# Mutating a minibinder against a Calx-beta domain-containing protein

The starting design was a 64-residue minibinder whose three strands sat against a patch of strands and loops on its target, a Calx-beta domain-containing protein.

Target sequence: MKLSRNILYLFVSVLLFSACSKNENDTYDLRYVHIMDNESSTVNISDKANVVSTYGIYLSGPQVLEPVTVTYKITVGDGLTEGVDYELINPASEVKFLPGIYDMPVRIRWMANPVDPAKNNTVVIELLSVSNPAFNLGLPGKDQLQIRLIITKFH

Starting binder: MKLKFSKKERKALKKLIKEKLPDLKDEEVEEAIENAILYPEDEEGMFLYVYSSKYGRYFPVFIP

Backbone model:
């Protein structure tokens, strides 16, 4: 039942904070930059859509006092044609996070045009570098998770 | 520099802020609008950010 589960969750949270102060904020204090859509590395867009989509590049960790610049590249599969299937709205291949900004958008205009399902109908946004070495490229660790968002235009 | 919004724009902003940050009180929504900035400053990349002191950060808001 909702009430019993909420009370149990509250007790577990309190016990964890009391028992593990050493590790309590370690992940929360980590600085990284990543890209995702609804916590996923993949997202679809209909080939019938005429819409401007906004994809987020996200900064995490304690605020820094200097801007953080993140570069990225866009790679387009052979099934999609700029000006016919999509248009890139952002001309620069970088975003700059001012202090207090934690989300920078990358915007793509999608144009209705049927795709060939046998072709590579993707736009890939891949993070390349971050200007402040305190920030990990991708989720914490060596695996560079969430450095790439694959957008598939589907029929 | 303080941005100025028409009545229509302010109404649309309040709606977008409430959707994005549903736990803000009306006065906190007004504060966020009062401290909004356009960024980046160039015409190609301008986005509207509102500032919430409750969260200590800017949030991007798109006005259709």
């Amino acid at each position: 039942m909702k009430l019993s589960r909420n009370i149990l969750y509250l007790f577990v949270s309190v016990l964890l904070f009391s028992a593990c102060s050493k590790n309590e904020n370690d992940t929360y204090d980590l600085r990284y930059v990543h890209i995702m859509d609804n916590e996923s590395s993949t997202v679809n867009i209909s080939d019938k859509a005429n819409v401007v989509s906004t994809y987020g590049i996200y900064l995490s960790g304690p605020q820094v006092l200097e801007p953080v610049t993140v570069t990225y590249k866009i790679t387009v599969g052979d099934g999609l044609t700029e000006g016919v299937d999509y248009e890139l709205i952002n001309p620069a291949s970088e975003v700059k996070f001012l202090p207090g900004i934690y989300d920078m958008p990358v915007r793509i205009r999608w144009m209705a045009n049927p795709v060939d399902p046998a072709k590579n109908n993707t736009v890939v946004i891949e993070l390349l570098s971050v200007s402040n070495p305190a920030f990990n490229l991708g989720l914490p660790g060596k695996d560079q998770l969430q450095i790439r968002l694959i957008i598939t235009k589907f029929h | 520099m303080k941005l100025k919004f028409s009545k229509k724009e302010r109404k649309a902003l309040k709606k977008l802020i409430k959707e994005k940050l549903p736990d803000l009180k009306d006065e906190e929504v007004e504060e966020a609008i009062e401290n909004a900035i356009l960024y980046p400053e160039d015409e190609e990349g301008m986005f509207l950010y509102v500032y919430s002191s409750k969260y200590g950060r800017y949030f991007p808001v798109f006005i259709p």

Nothing here was measured: all structures and outcomes were computed.

Binder Y39, Y49 and Y58 gathered around target I101 and hydrogen-bonded to the target backbone at K96, D103 and G100, respectively. Binder F47 lay against target P105 and R107, while binder R57 paired its charge with target D103. Each mutant was made from the best design so far, the incumbent, and compared with it.

## F47H + R57K + F62Y

Binder F47 rested on target P105 and R107, binder R57 touched target Y102 and formed a salt bridge with D103, and binder F62 grazed target R107. The mutant ranked far lower than the start. It had no reliable placement on the target, so contacts could not show which mutation was responsible.

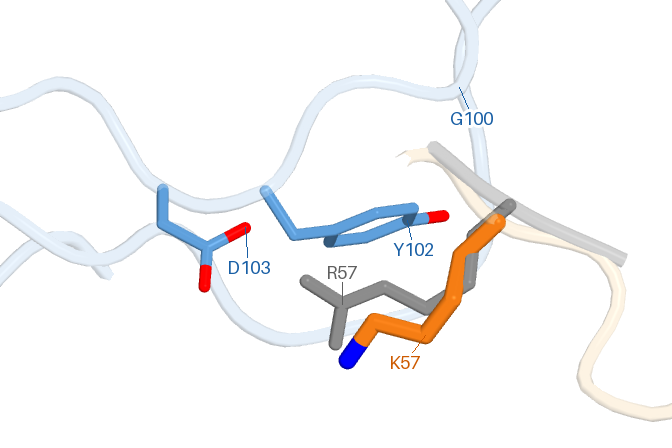
R57K near target G100, Y102 and D103, with the old side chain gray, the new one orange and target residues blue. Each close-up shows one of several predicted models, with close polar atoms joined by dashes; the text follows the consensus of the predictions, so the two can differ.

## Y39W + F47I + R57W + Y58K

Besides their hydrogen bonds, binder Y39 covered target L98, I101 and M104, and binder Y58 covered target G100 and I101; F47 and R57 sat as before. Replacing all four was predicted to impair binding severely. No dependable complex emerged, perhaps because so much of the contact surface changed shape at once.

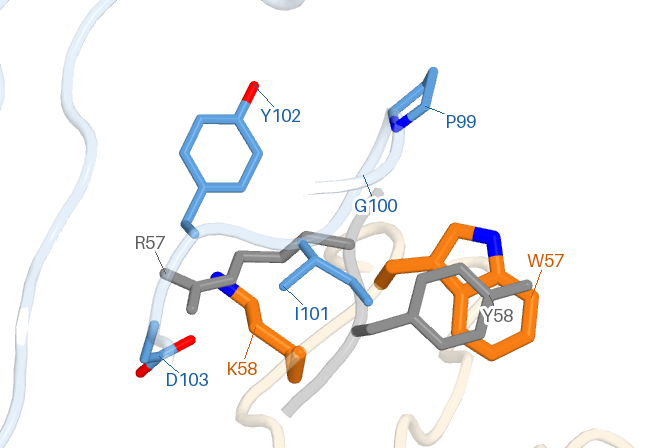
R57W + Y58K beside the target stretch from P99 to D103.

## A12I + E43Q + M46E + P60Q

Binder A12, in the first helix, and E43, in a loop, had no lasting target contact. Binder M46 brushed target R107, and binder P60 leaned on target D103. This mutant scored above the start and became the incumbent.

The binder shifted, bringing its P40 against target P105. The new Q43 lightly touched target N90 and R107, and the new Q60 skimmed target D103, M104 and P105. Removing the negative charge at 43 may have helped, although that mutation was not isolated.

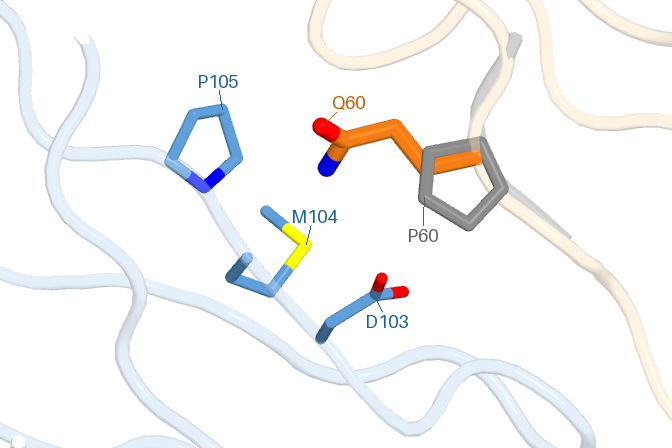
P60Q with target D103, M104 and P105.

## E44Q

Binder loop residue E44 made a backbone hydrogen bond to target R107 and a salt bridge with target R109. The swap to glutamine brought a large predicted loss, and the binder could no longer be placed with confidence. Glutamine is about the size of glutamate but neutral, which suggested that the charge pairing mattered.

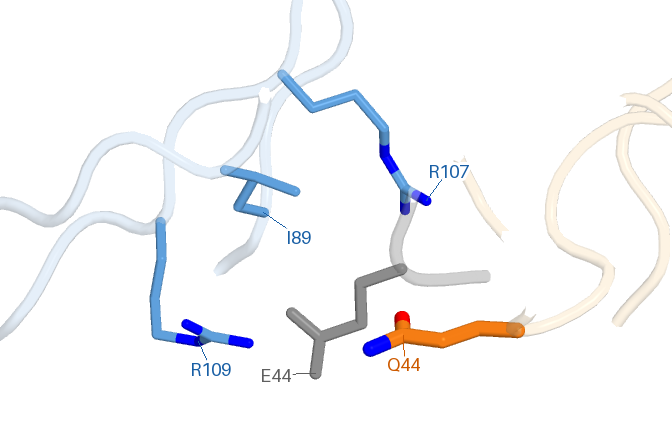
E44Q with target I89, R107 and R109.

## E34D + V61I

Neither binder E34, in the second helix, nor V61, in the third strand, touched the target consistently. The mutant ranked higher, and both mutations were carried forward. The new residues also stayed off the target, and binder P40 lost its contact with target P105, so the contacts did not explain the gain.

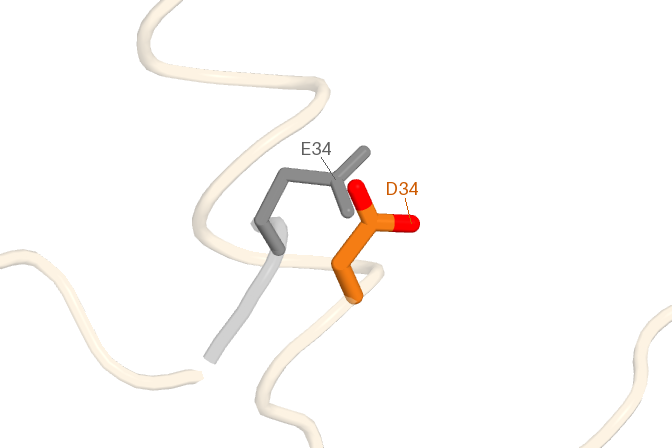
E34D, with no target residue near enough to draw.

## L13I

Binder L13 lay in the first helix, without a stable target contact. Isoleucine there was predicted to improve binding and was kept. It made no steady contact either, but the binder moved and its P40 returned to target P105. The branched side chain may have acted indirectly, through the binder's own packing.

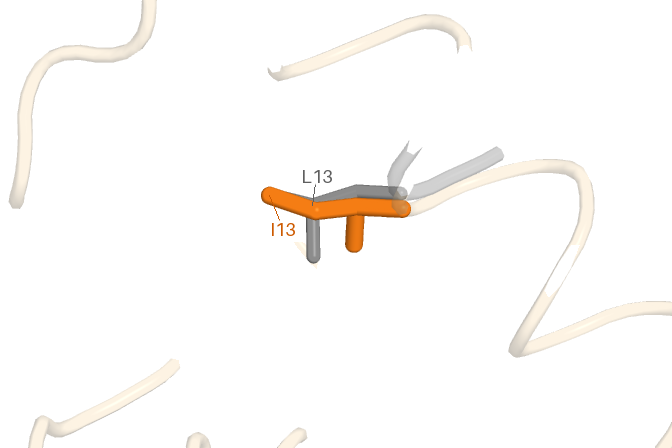
L13I, with no target residue close enough to show.

## E46Y + Q60R

In this incumbent, binder E46 formed a salt bridge with target R107, and binder Q60 just reached target T54, D103, M104 and P105. The mutant was expected to be a much weaker binder, and its position was uncertain. Removing an acid while adding a positive charge may have been a poor match for a surface bearing target R107 and R109.

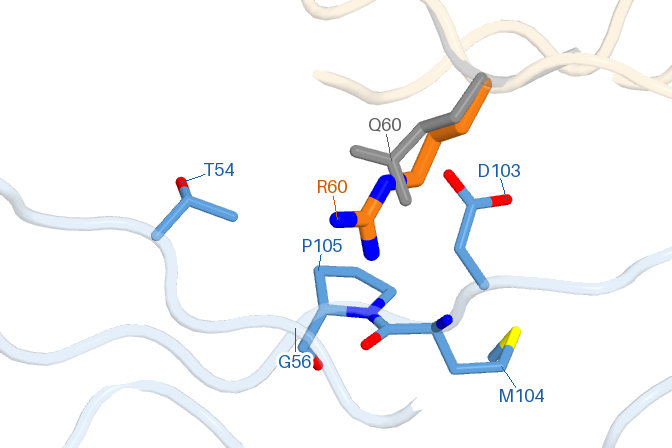
Q60R among target T54, G56, D103, M104 and P105.

## F47L

The ring of binder F47, on the second strand, now spanned target T54, P105 and R107. With leucine in its place, the design scored far below the incumbent. L47 kept only target P105, and binder P40 lost its hold on that proline. A broad, flat ring probably covered this patch in a way the smaller leucine could not.

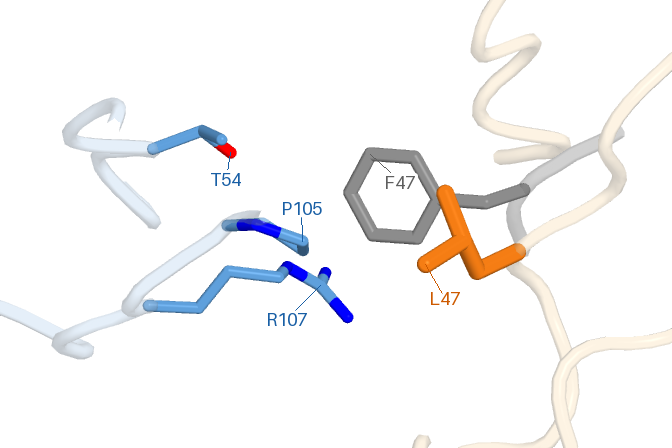
F47L with target T54, P105 and R107.

## Q43E + F47Y

Binder Q43 hydrogen-bonded to target N90, and binder F47 still covered target T54, P105 and R107. A large predicted loss followed from changing the pair.

In a shifted pose, binder E43 had no steady contact. Binder Y47 stayed on target P105 and R107 and gained a hydrogen bond to R107, but left T54. The renewed charge at 43, the added hydroxyl at 47, or both could have unsettled the fit.

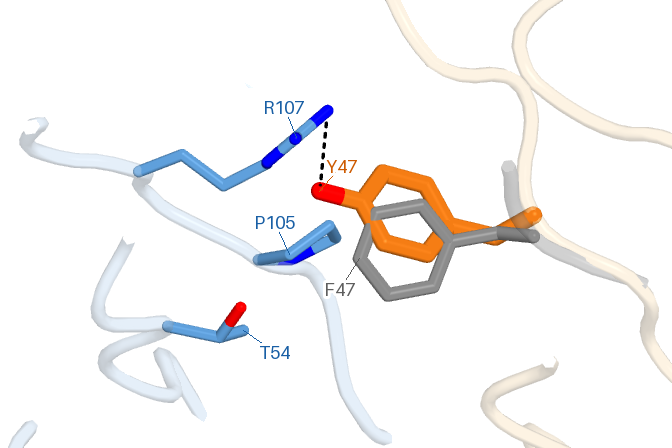
F47Y with target T54, P105 and R107.

## D42G + Q43L + E46D

Binder D42 rested on target P91, binder Q43 bonded to target N90, and binder E46 paired with target R107. Expected to be a stronger binder, this mutant became the incumbent.

Binder L43 settled against target I89, N90 and P105 and made a backbone hydrogen bond to R107. Binder E44 met target I89 and regained its bonds to R107 and R109, which had lapsed. Binder G42 only grazed target I89, and D46 had no lasting contact. Leucine plausibly suited the nonpolar surfaces of target I89 and P105, with glycine letting the loop bend into place, but their contributions were not separated.

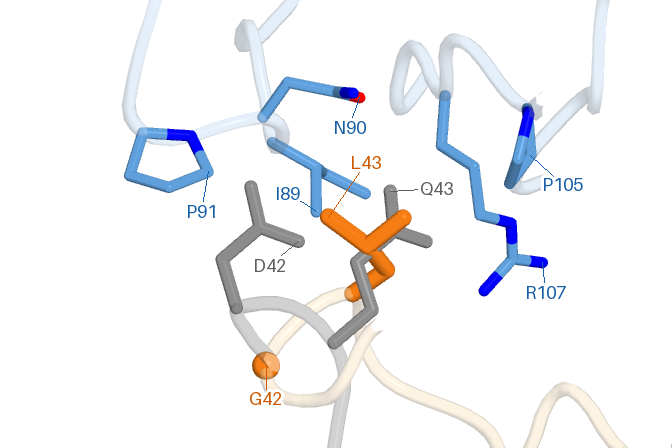
D42G + Q43L with target I89, N90, P91, P105 and R107.

## L43N + E44A + Y58I

Binder L43 and E44 held the loop against target I89, N90, P105, R107 and R109, while binder Y58 lay on target G100 and I101. The mutant ranked far lower, with no trustworthy pose. It had given up a nonpolar side chain, a charge and an aromatic ring, any of which might have mattered.

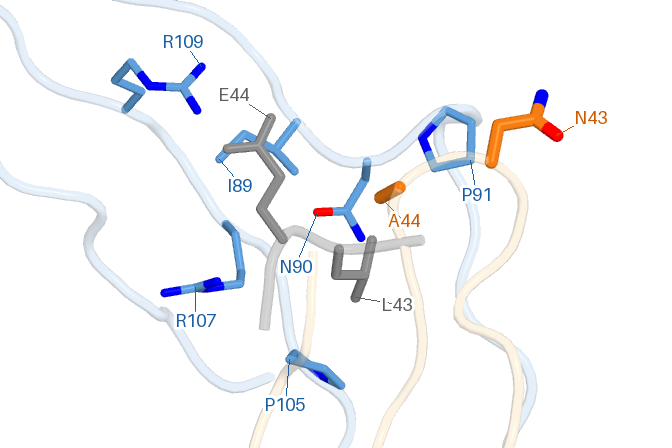
L43N + E44A with target I89, N90, P91, P105, R107 and R109.

## I37V + Y39L + L43I + Y58F

On the first strand, binder I37 brushed target L98 and I101, and binder Y39 covered both, along with M104, and bonded to the K96 backbone. Binder L43 and Y58 sat as before. These mutations were predicted to impair binding greatly, and no convincing placement was found. Leucine lacks the ring and hydroxyl of Y39, one possible cause among the four changes.

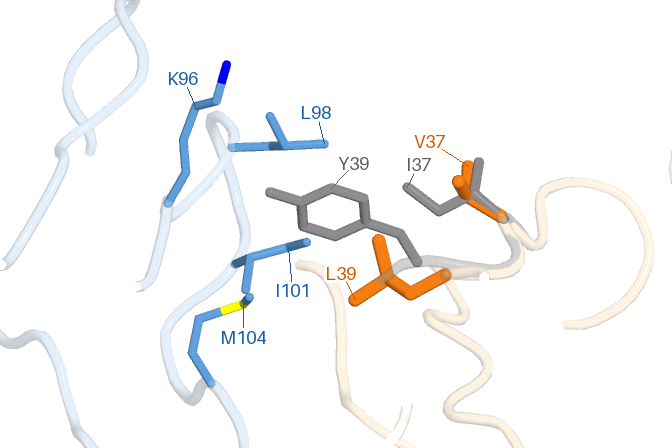
I37V + Y39L with target K96, L98, I101 and M104.

## L43E + Q60A

Binder L43 nestled among target I89, N90 and P105, whereas binder Q60 only skimmed target D103, M104 and P105. The mutant scored far below the incumbent. The binder moved, its E43 made no steady contact, and its A60 just reached target D103. Glutamate again seemed ill suited to this largely nonpolar patch, though Q60A may have contributed.

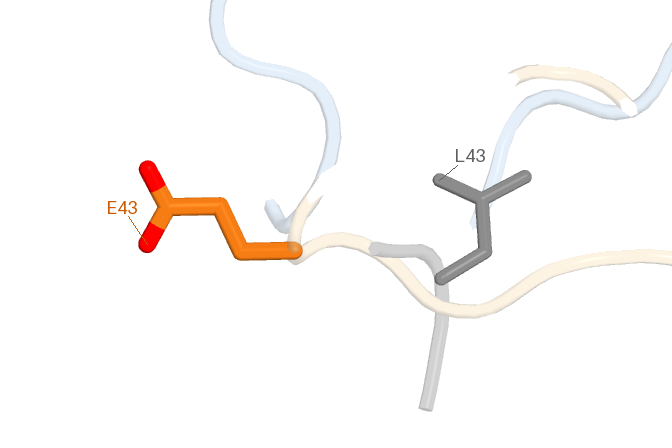
L43E, with no target residue near enough to draw.

## L43P

Alongside its side-chain packing, binder L43 made a backbone hydrogen bond to target R107. Proline alone produced a large predicted loss.

P43 touched target P91 instead, and the hydrogen bond was gone. Binder E44 traded target I89 and R109 for N90, and binder F62 lost its packing against target R107. Proline has no backbone NH and restricts the chain, so it probably distorted the loop as well as removing leucine's contacts.

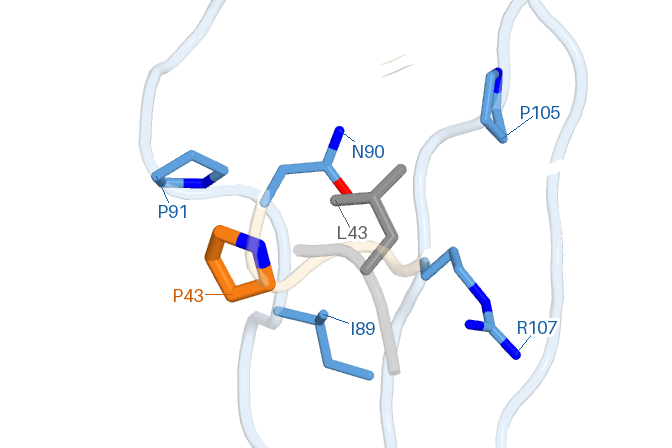
L43P with target I89, N90, P91, P105 and R107.

## L43F + E44Q + Y49F + F62I

Binder L43 and E44 both engaged target I89 and R107. Binder Y49 touched target I101 and bonded to the D103 backbone, and binder F62 lay on target R107. The mutant was expected to be a far weaker binder.

Neither F43 nor Q44 stayed in contact, and binder P40 left target P105. Binder F49 met target I101 and M104 without the hydrogen bond, and binder I62 met target T54. The new nonpolar contacts apparently could not offset the detached loop and missing hydroxyl.

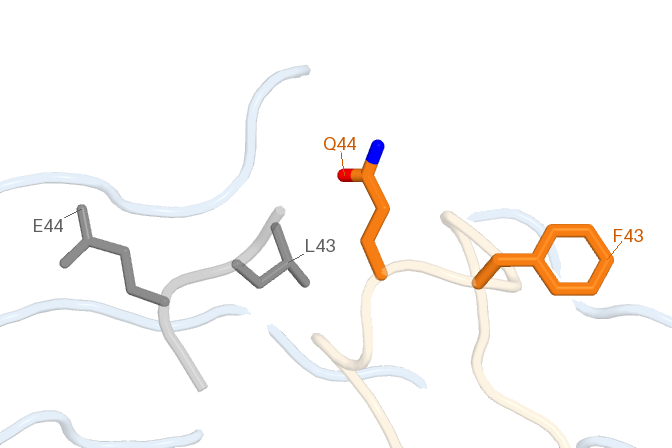
L43F + E44Q, with no target residue close enough to show.

## L43H + E44P + Y49F

Binder L43 covered target I89, N90 and P105, binder E44 paired with target R109, and binder Y49 bonded to target D103. Changing them gave a design that ranked much lower.

Binder H43 touched target P91, P44 had no steady contact, and F49 again met target I101 and M104 without a hydrogen bond. Binder Q60 replaced P40 against target P105, and binder F47 left target T54. Disruption of the loop was a likely cause, though Y49F was never tested alone.

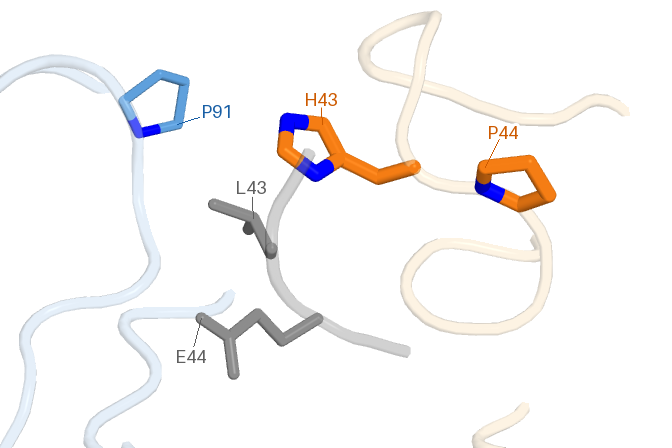
L43H + E44P with target P91.

## The final design and what the target favored

The best design carried A12I + L13I + E34D + D42G + E43L + M46D + P60Q + V61I and ranked far higher than the start, with a confidently predicted interface.

Final binder: MKLKFSKKERKIIKKLIKEKLPDLKDEEVEEAIDNAILYPEGLEGDFLYVYSSKYGRYFQIFIP

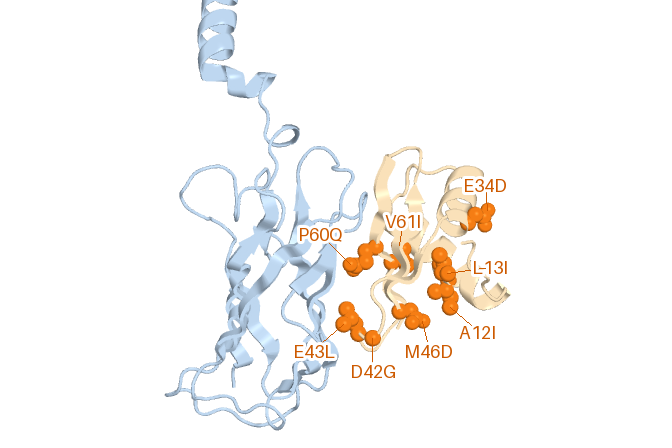
The final complex, with the target pale blue, the binder pale orange and side chains that differ from the start as orange spheres.

The predictions favored an aromatic strand face joined to a closely fitting loop. On the strands, binder Y39, Y49 and Y58 surrounded target I101 and bonded to the target backbone, with binder R57 against target Y102 and binder F62 against target R107. These positions changed only in combinations, so their individual needs remained uncertain. Evidence was firmer at binder 47, where phenylalanine across target T54, P105 and R107 scored far above leucine.

In the binder loop, the favored arrangement had P40 on target M104 and P105, glycine at 42, leucine at 43 against target I89 and P105, and a negative glutamate at 44 facing target R109. The clearest mutations to avoid were E44Q, F47L and L43P, each a large predicted loss by itself. Combinations that replaced L43 with a polar, charged, aromatic or β-branched residue also ranked far lower, as did all those that replaced an interface tyrosine.